# Nanobody variants against an archaeal SUI1 homolog

The target was the protein translation factor SUI1 homolog from a Thorarchaeota archaeon, possibly a single domain of it, and the binder was a 121-residue nanobody.

Target sequence: MCPNCGLPTDLCVCETIAQEEARITVSIERRKWGRLTTIVEGFDKSIDLGDLATKLKAKLACGGAAKHGHIELQGDHRGVIGEVLAKLGFPDEMVQIDWSFVSTGRG

Starting design: EVQLVESGGGLVQPGRSLTLSCAASGFAVDFAVTTWYRQAPGKQRELVAFIRNKRTDYADSVKGRFTISRDNAKNSIYLQMNSLRPEDTALYYCAAILLALLRSRDYRPYWGQGTQVTVSS

A model of the two together, with the target as the first chain:
Amino acid sequence: MCPNCGLPTDLCVCETIAQEEARITVSIERRKWGRLTTIVEGFDKSIDLGDLATKLKAKLACGGAAKHGHIELQGDHRGVIGEVLAKLGFPDEMVQIDWSFVSTGRG
Amino acid sequence: EVQLVESGGGLVQPGRSLTLSCAASGFAVDFAVTTWYRQAPGKQRELVAFIRNKRTDYADSVKGRFTISRDNAKNSIYLQMNSLRPEDTALYYCAAILLALLRSRDYRPYWGQGTQVTVSS
Repeated sequence: MCPNCGLPTDLCVCETIAQEEARITVSIERRKWGRLTTIVEGFDKSIDLGDLATKLKAKLACGGAAKHGHIELQGDHRGVIGEVLAKLGFPDEMVQIDWSFVSTGRG
Repeated sequence: EVQLVESGGGLVQPGRSLTLSCAASGFAVDFAVTTWYRQAPGKQRELVAFIRNKRTDYADSVKGRFTISRDNAKNSIYLQMNSLRPEDTALYYCAAILLALLRSRDYRPYWGQGTQVTVSS
């Protein structure tokens, strides 16, 4: 049992956490026809992104999907997504929002 | 704010059953490791059961008698305790570790206040 978290040793990641600082990043991409997409990435592998995408879509009233290691949400949700993520168990200090414009994801 | 509120404890006779509940707020239980611990008078706190995603595990002393479960719609965690014995007498705590914080320097578990279970004739 881990003395820090109380989990069995094979489920404990405390030593890994102490060496790495996790960070969730929120940015936008411009898609076809000028539509904006919010990109949320940096989640730990233990997070069920399909479940999270479903909850985010419901709370933000938008379309979107879980993709390869990230979540895409239709529209620019940077102004509100931090609060929504915090209420789901992703504290503000872990969320970094990129307020800059970016070109399409192709570059 | 993260809160965990246990309920369902009480006085029961040996061999009977009891269901403990842990109502969570301030996070979705889907994105946490939730655990039941217990502490008997004069003893150290010990793990009883945990649930993480779809994985559950139990202390050897309760395997086959206790079942942990999660209801995501009610944002709650349960401990079904069957075939209760006097040695199960303890203060039972619900605890949560946010999955997001498992990889953070700000790692911290959250604890409930506990609910008393007394198994006696």

Every structure and binding outcome described here was computed rather than measured. Numbering runs sequentially along each chain and follows no antibody scheme.

The starting design used all three of its binding loops. In CDR1, F31 lay against the target's I47, D51, L52, K55 and F90, D30 formed a salt bridge with target K55, and A28 shared a backbone hydrogen bond with target L88. In CDR2, N53 hydrogen-bonded to the backbone of target S46, and R55 paired with target D10. In CDR3, the nonpolar stretch from L98 to L101 covered the target's S46, I47, G89, F90, P91 and M94. Framework residues Y37 and L47 met the target's N-terminal loop. Each round edited the best design so far, called the template, and was ranked against it.

Round 1. The edit L99Y replaced a CDR3 leucine that rested on the target's loop residues S46 and I47. The prediction was that L99Y greatly weakened binding. The variant could not be placed reliably on the target, so its contacts were unknown. A plausible reading is that the longer, stiffer tyrosine did not fit where leucine had.

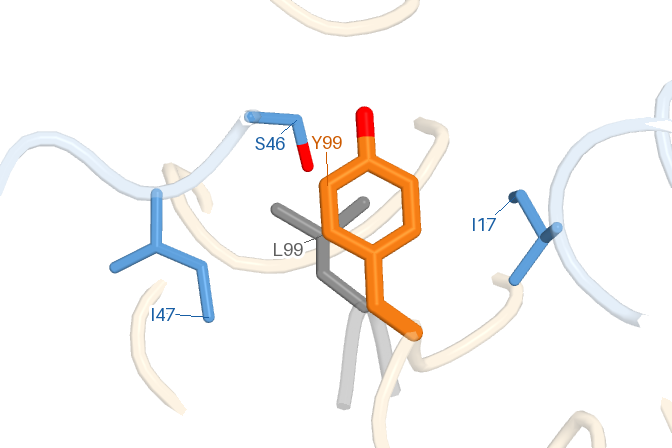
L99Y near target I17, S46 and I47, with the old side chain in gray, the new one in orange and target residues in blue. Only one of the repeated predictions is pictured each time, with dashes for its possible hydrogen bonds; a bond that most other predictions lack is treated as absent in the text.

Round 2. F31Y added a hydroxyl to the CDR1 ring that sat among target I47, F90 and the helix residues D51, L52 and K55. Modelled engagement of the target waned sharply, and no dependable arrangement of the complex emerged. The site may have been too snug and nonpolar to take an extra polar atom.

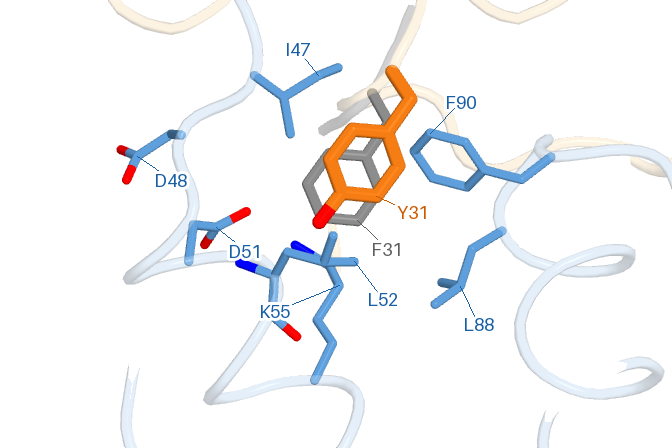
F31Y among target I47, D51, L52, K55 and F90.

Round 3. S104T added a methyl group to a CDR3 serine that only grazed target I17. In this model, the edit appeared to leave the nanobody better at binding, and it entered the template. T104 made no consistent contact with the target, so the contacts did not explain the gain. A beta-branched residue might have steadied the loop.

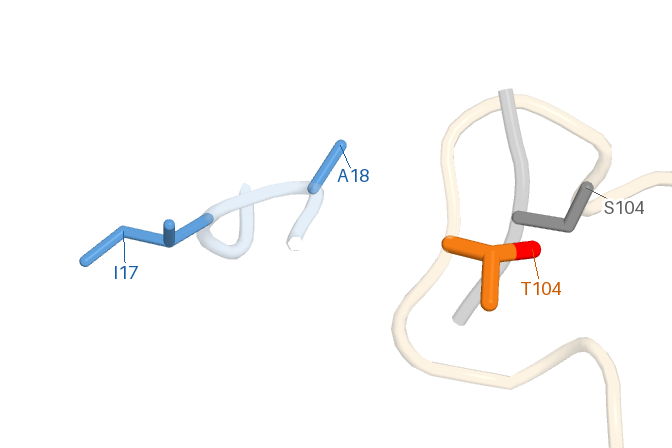
S104T beside target I17 and A18.

Round 4. Y107D put a short acidic side chain in place of a CDR3 tyrosine lying on target C5, V13 and C14. The change was neutral for predicted binding and was not kept. D107 only brushed C5, while binder R103 gained a contact with target D44. Either the ring had contributed little or the new contact made up for its loss.

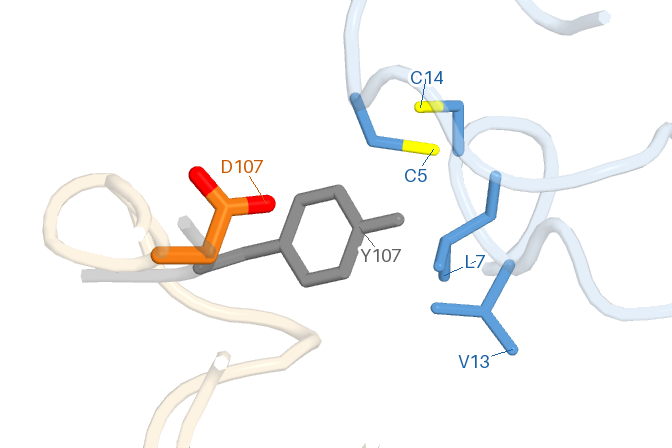
Y107D with target C5, L7, V13 and C14.

Round 5. R103V replaced a CDR3 arginine that had glancing contacts with target I17, A18, Q19 and D44. The prediction was that binding stayed about the same, and the template kept its arginine. V103 settled against target I17. The positive charge at this position therefore seemed dispensable.

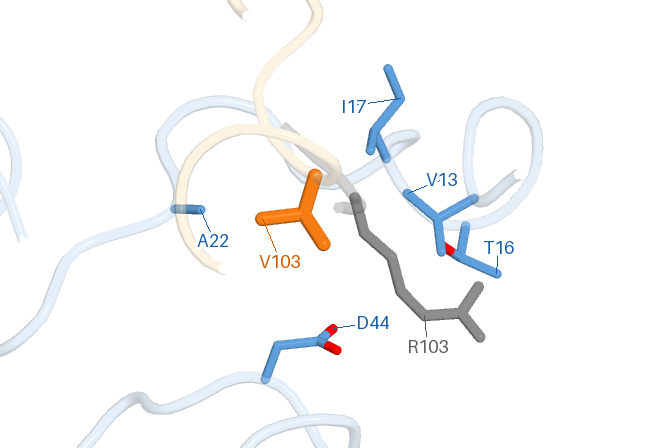
R103V with target V13, T16, I17, A22 and D44.

Round 6. F27Y/L101I/P109D changed one residue in CDR1 and two in CDR3. F27 had skimmed target K87, L88 and G89, L101 had rested on target P91 and M94, and P109 had just reached target C5. Computed engagement persisted essentially unchanged, and the edits were not carried forward. Y27 kept the same light contacts, I101 held P91 but not M94, and D109 had no lasting partner. These positions looked tolerant, although opposing effects could have cancelled.

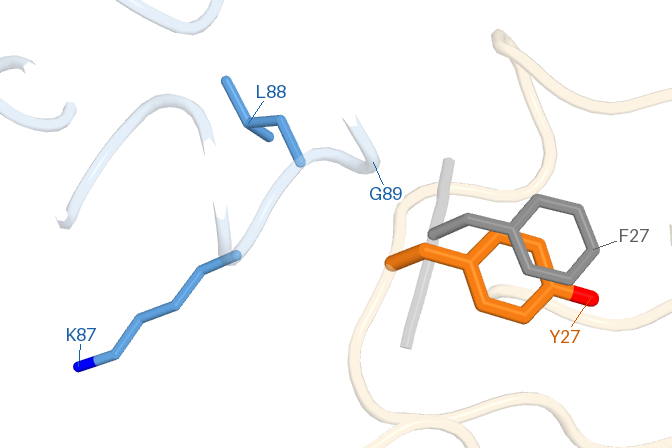
F27Y next to target K87, L88 and G89.

Round 7. R103L returned to the arginine that lightly touched target I17, A18, Q19 and D44. In this model, the edit appeared to leave the nanobody worse at binding. L103 lay against target D44, and binder V33 picked up target L11. Since valine had been tolerated, the lost charge alone was an unlikely cause. Leucine may have suffered from meeting an acidic residue where valine had found a nonpolar one.

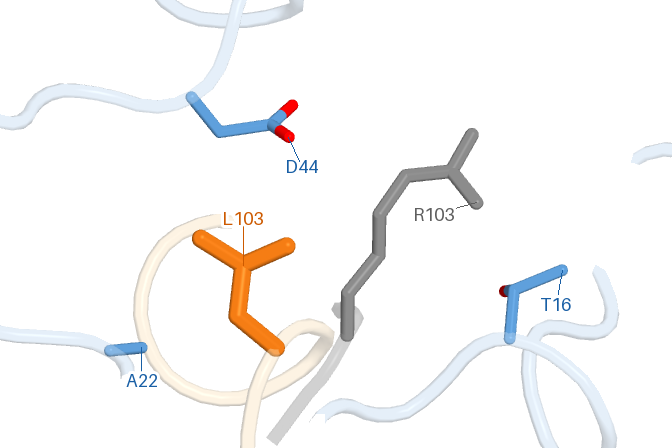
R103L with target T16, A22 and D44.

Round 8. The edits were D30S/L102A/R105H. Binder D30 had paired with target K55 while sitting close to the like-charged D51, L102 had leaned on target V13, and R105 had grazed target A18 and E20. The combination hurt predicted binding. S30 hydrogen-bonded to D51, A102 and H105 only brushed target V13 and I17 respectively, and binder F31 gained target L88. Losing the salt bridge or the leucine's packing could account for the result, but the edits were not separated.

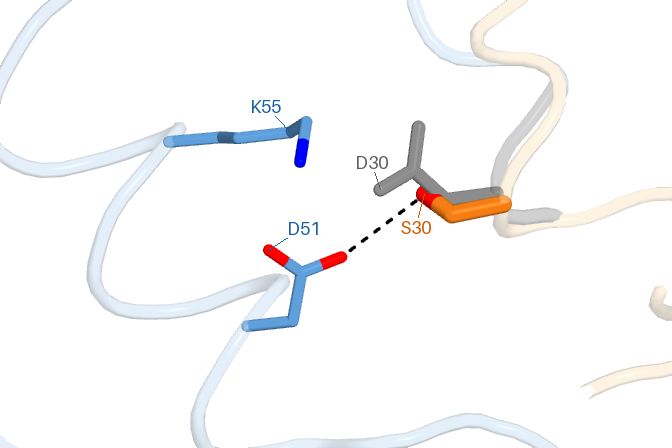
D30S beside target D51 and K55.

Round 9. D30R reversed the charge of the CDR1 aspartate that lay against target D51 and K55. The edit was expected to weaken binding severely, and the model gave no trustworthy placement. Although arginine could in principle pair with D51, it would also turn the attraction to K55 into repulsion and add bulk next to binder F31. Those costs probably dominated.

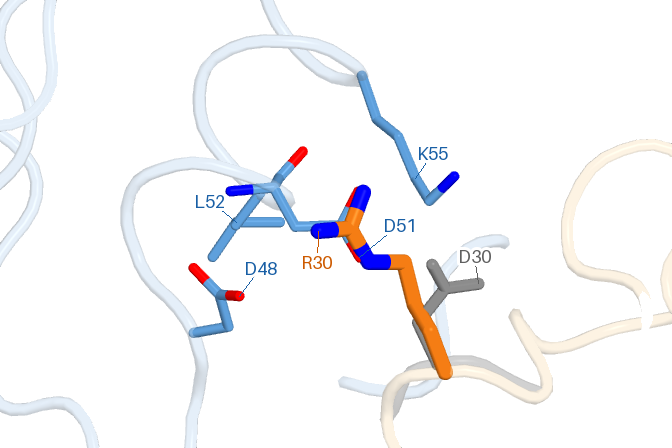
D30R laid onto the template's pose, with target D48, D51, L52 and K55.

Round 10. F31Y was tried on the template carrying T104, where F31 still contacted target I47, D51, L52, K55 and F90. Predicted engagement again fell steeply, with no reliable pose. The threonine in CDR3 had apparently done nothing to help this site accept a hydroxyl.

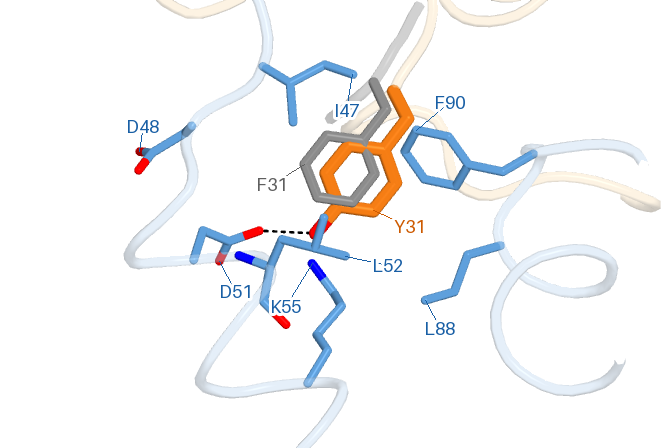
F31Y with target I47, D51, L52, K55, L88 and F90.

Round 11. R52I replaced a CDR2 arginine that made only faint contact with target S46. In this model, the edit appeared to leave the nanobody better at binding, and I52 joined T104 in the template. The isoleucine packed against target L11, and binder R55 regained the salt bridge to target D10 seen in the starting design. The likely benefit was a nonpolar partner for L11, perhaps helped by removing a positive charge near R55.

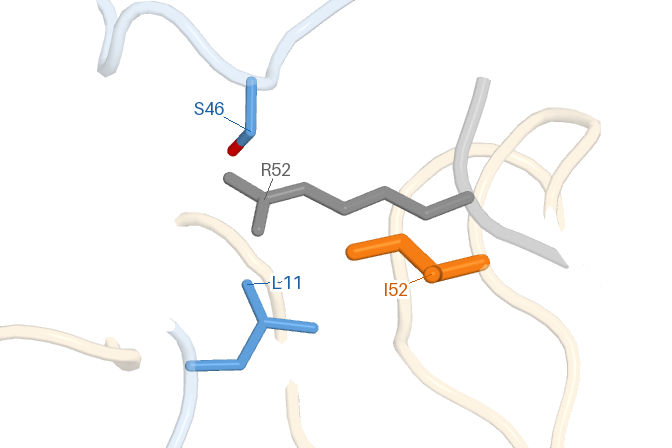
R52I with target L11 and S46.

Round 12. D57G removed the side chain of a CDR2 aspartate that had no regular contact with the target. The change was neutral for modelled binding and was not adopted. G57 likewise had no partner, while binder L47 gained target L7 and binder A100 lost target M94. Position 57 seemed to matter little to the interface.

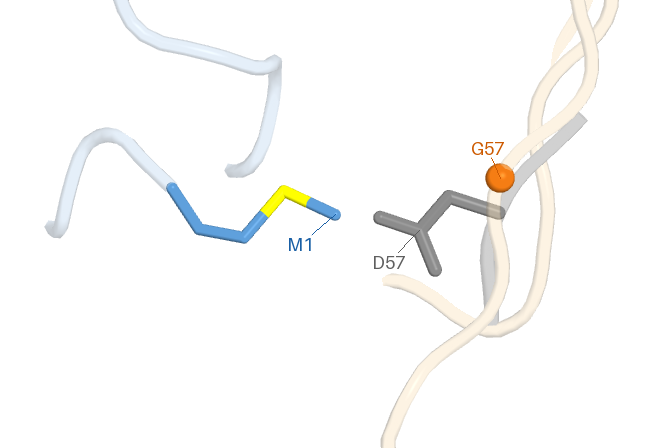
D57G shown with target M1.

Round 13. F31P put proline in place of the ring that lay among target I47, D51, L52, K55 and F90. The prediction was a large loss of binding, and the complex could not be modelled with confidence. Proline offers far less surface than phenylalanine and restricts the backbone, so it may have both emptied the site and distorted CDR1.

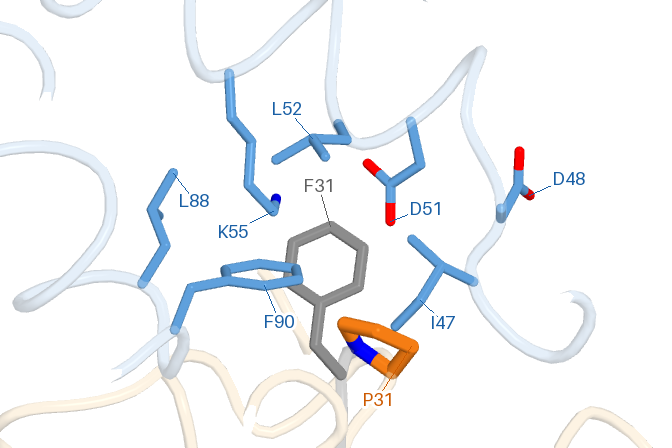
F31P laid onto the template's pose, with target I47, D51, L52, K55 and F90.

Round 14. A100F/Y107R/P109D changed three CDR3 residues. A100 had touched target F90 and M94, Y107 had rested on target V13, and P109 had no stable contact. Computed engagement intensified, and all three edits entered the template. F100 kept both of the alanine's partners and also reached target A22, R23 and I24. R107 only skimmed target C5, L7 and V13, and D109 found no partner. Elsewhere, binder D106 met target M94, binder R108 lay on target P91 and formed a salt bridge with E93, and binder L99 lost target S46. The ring plausibly filled a largely nonpolar space that alanine had left open, but no variant isolated it, so the credit belonged to the set.

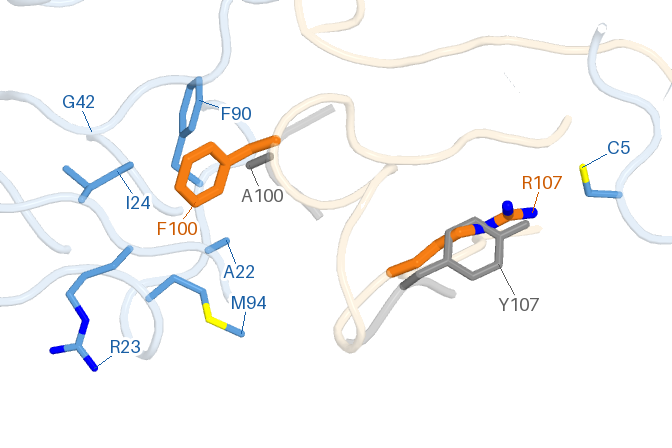
A100F/Y107R with target C5, A22, R23, I24, F90 and M94.

Round 15. F31M/I52T/L99F altered one residue in each loop. F31 had occupied its site around target I47, L52 and F90, binder I52 had covered target L11, and L99 had pressed on target I47. In this model, the edits appeared to leave the nanobody far worse at binding, with no credible pose to inspect. Three hydrophobic contacts had been changed at once, and a lost ring at 31, a more polar residue at 52 or extra bulk at 99 could each have contributed.

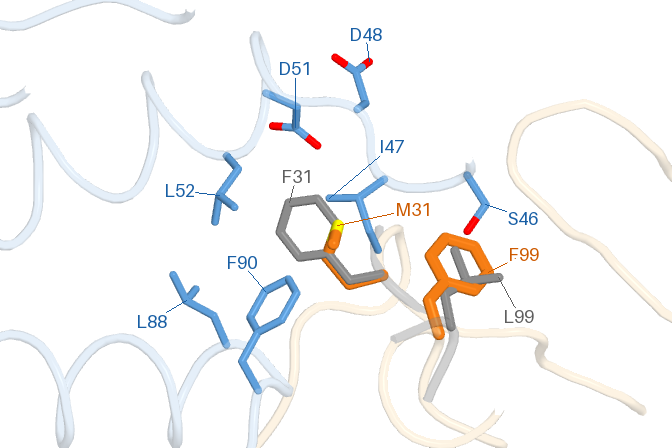
F31M/L99F laid onto the template's pose, with target S46, I47, D51, L52 and F90.

Round 16. L99K introduced a charge where the binder's leucine lay on target I47. The change badly hurt predicted binding and left the nanobody's placement uncertain. Holding a charged amine against isoleucine would probably be costly. Taken with the tyrosine and phenylalanine variants, this suggested that position 99 needed both nonpolar character and moderate size.

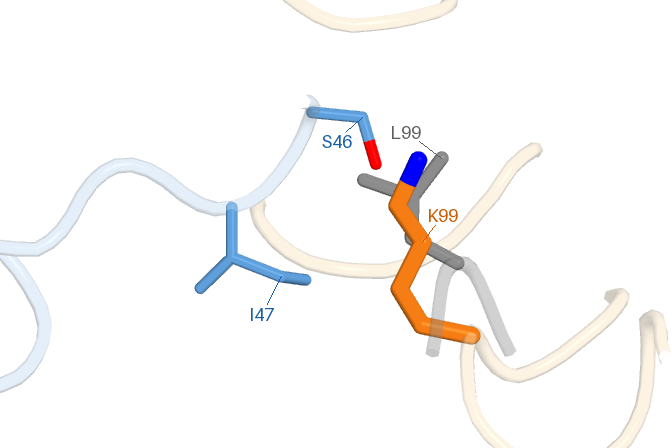
L99K laid onto the template's pose, beside target S46 and I47.

Round 17. F31Y was applied to the updated template, in which F31 retained target I47, D51, L52, K55 and F90 as neighbours. The prediction was once more that it greatly weakened binding, so the template stood. This time a pose was available. Y31 contacted target I47, L52, K55, L88 and F90 and hydrogen-bonded to D51 and the backbone of L52, while binder D30 and R108 lost their packing on target D51 and P91 respectively. The new hydrogen bonds presumably failed to repay the cost of taking the hydroxyl out of water and making room for it.

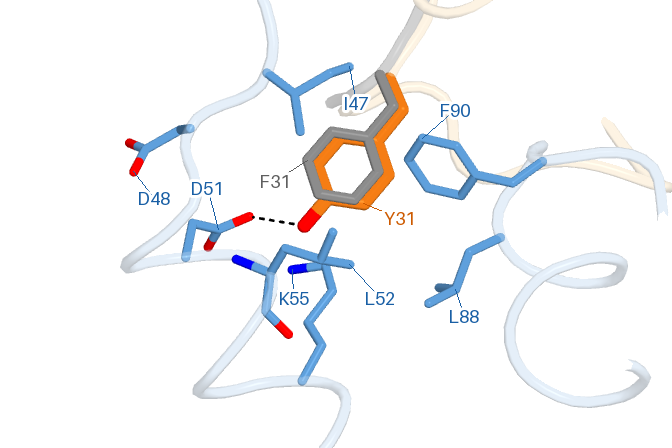
F31Y among target I47, D51, L52, K55, L88 and F90.

The best design was the template from round 14, carrying R52I/A100F/S104T/Y107R/P109D. Its predicted binding ranked far above that of the start, and its modelled interface was moderately confident.

Final design: EVQLVESGGGLVQPGRSLTLSCAASGFAVDFAVTTWYRQAPGKQRELVAFIINKRTDYADSVKGRFTISRDNAKNSIYLQMNSLRPEDTALYYCAAILLFLLRTRDRRDYWGQGTQVTVSS

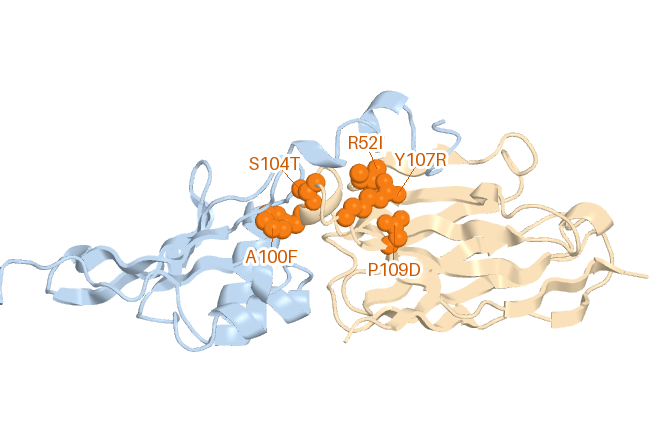
The whole final complex, with the target in pale blue, the binder in pale orange and side chains that differ from the start as orange spheres.

Against this target, the predictions favored closely fitted hydrophobic side chains: phenylalanine at binder position 31 against target I47, L52 and F90, leucine at 99 on target I47, and isoleucine at 52 on target L11. They also favored phenylalanine at 100, reaching from target F90 and M94 to I24, though it was tested only alongside R107 and D109. Threonine was preferred to serine at 104 for unclear reasons, and it touched target A22 in the final model. Around these positions, the favored design kept salt bridges from binder D30, R55 and R108 to target K55, D10 and E93 respectively.

The predictions argued against tyrosine or proline at binder position 31, tyrosine or lysine at 99, arginine at 30 and, less strongly, leucine at 103. Positions 27, 57, 107 and 109 appeared more forgiving of the substitutions tried.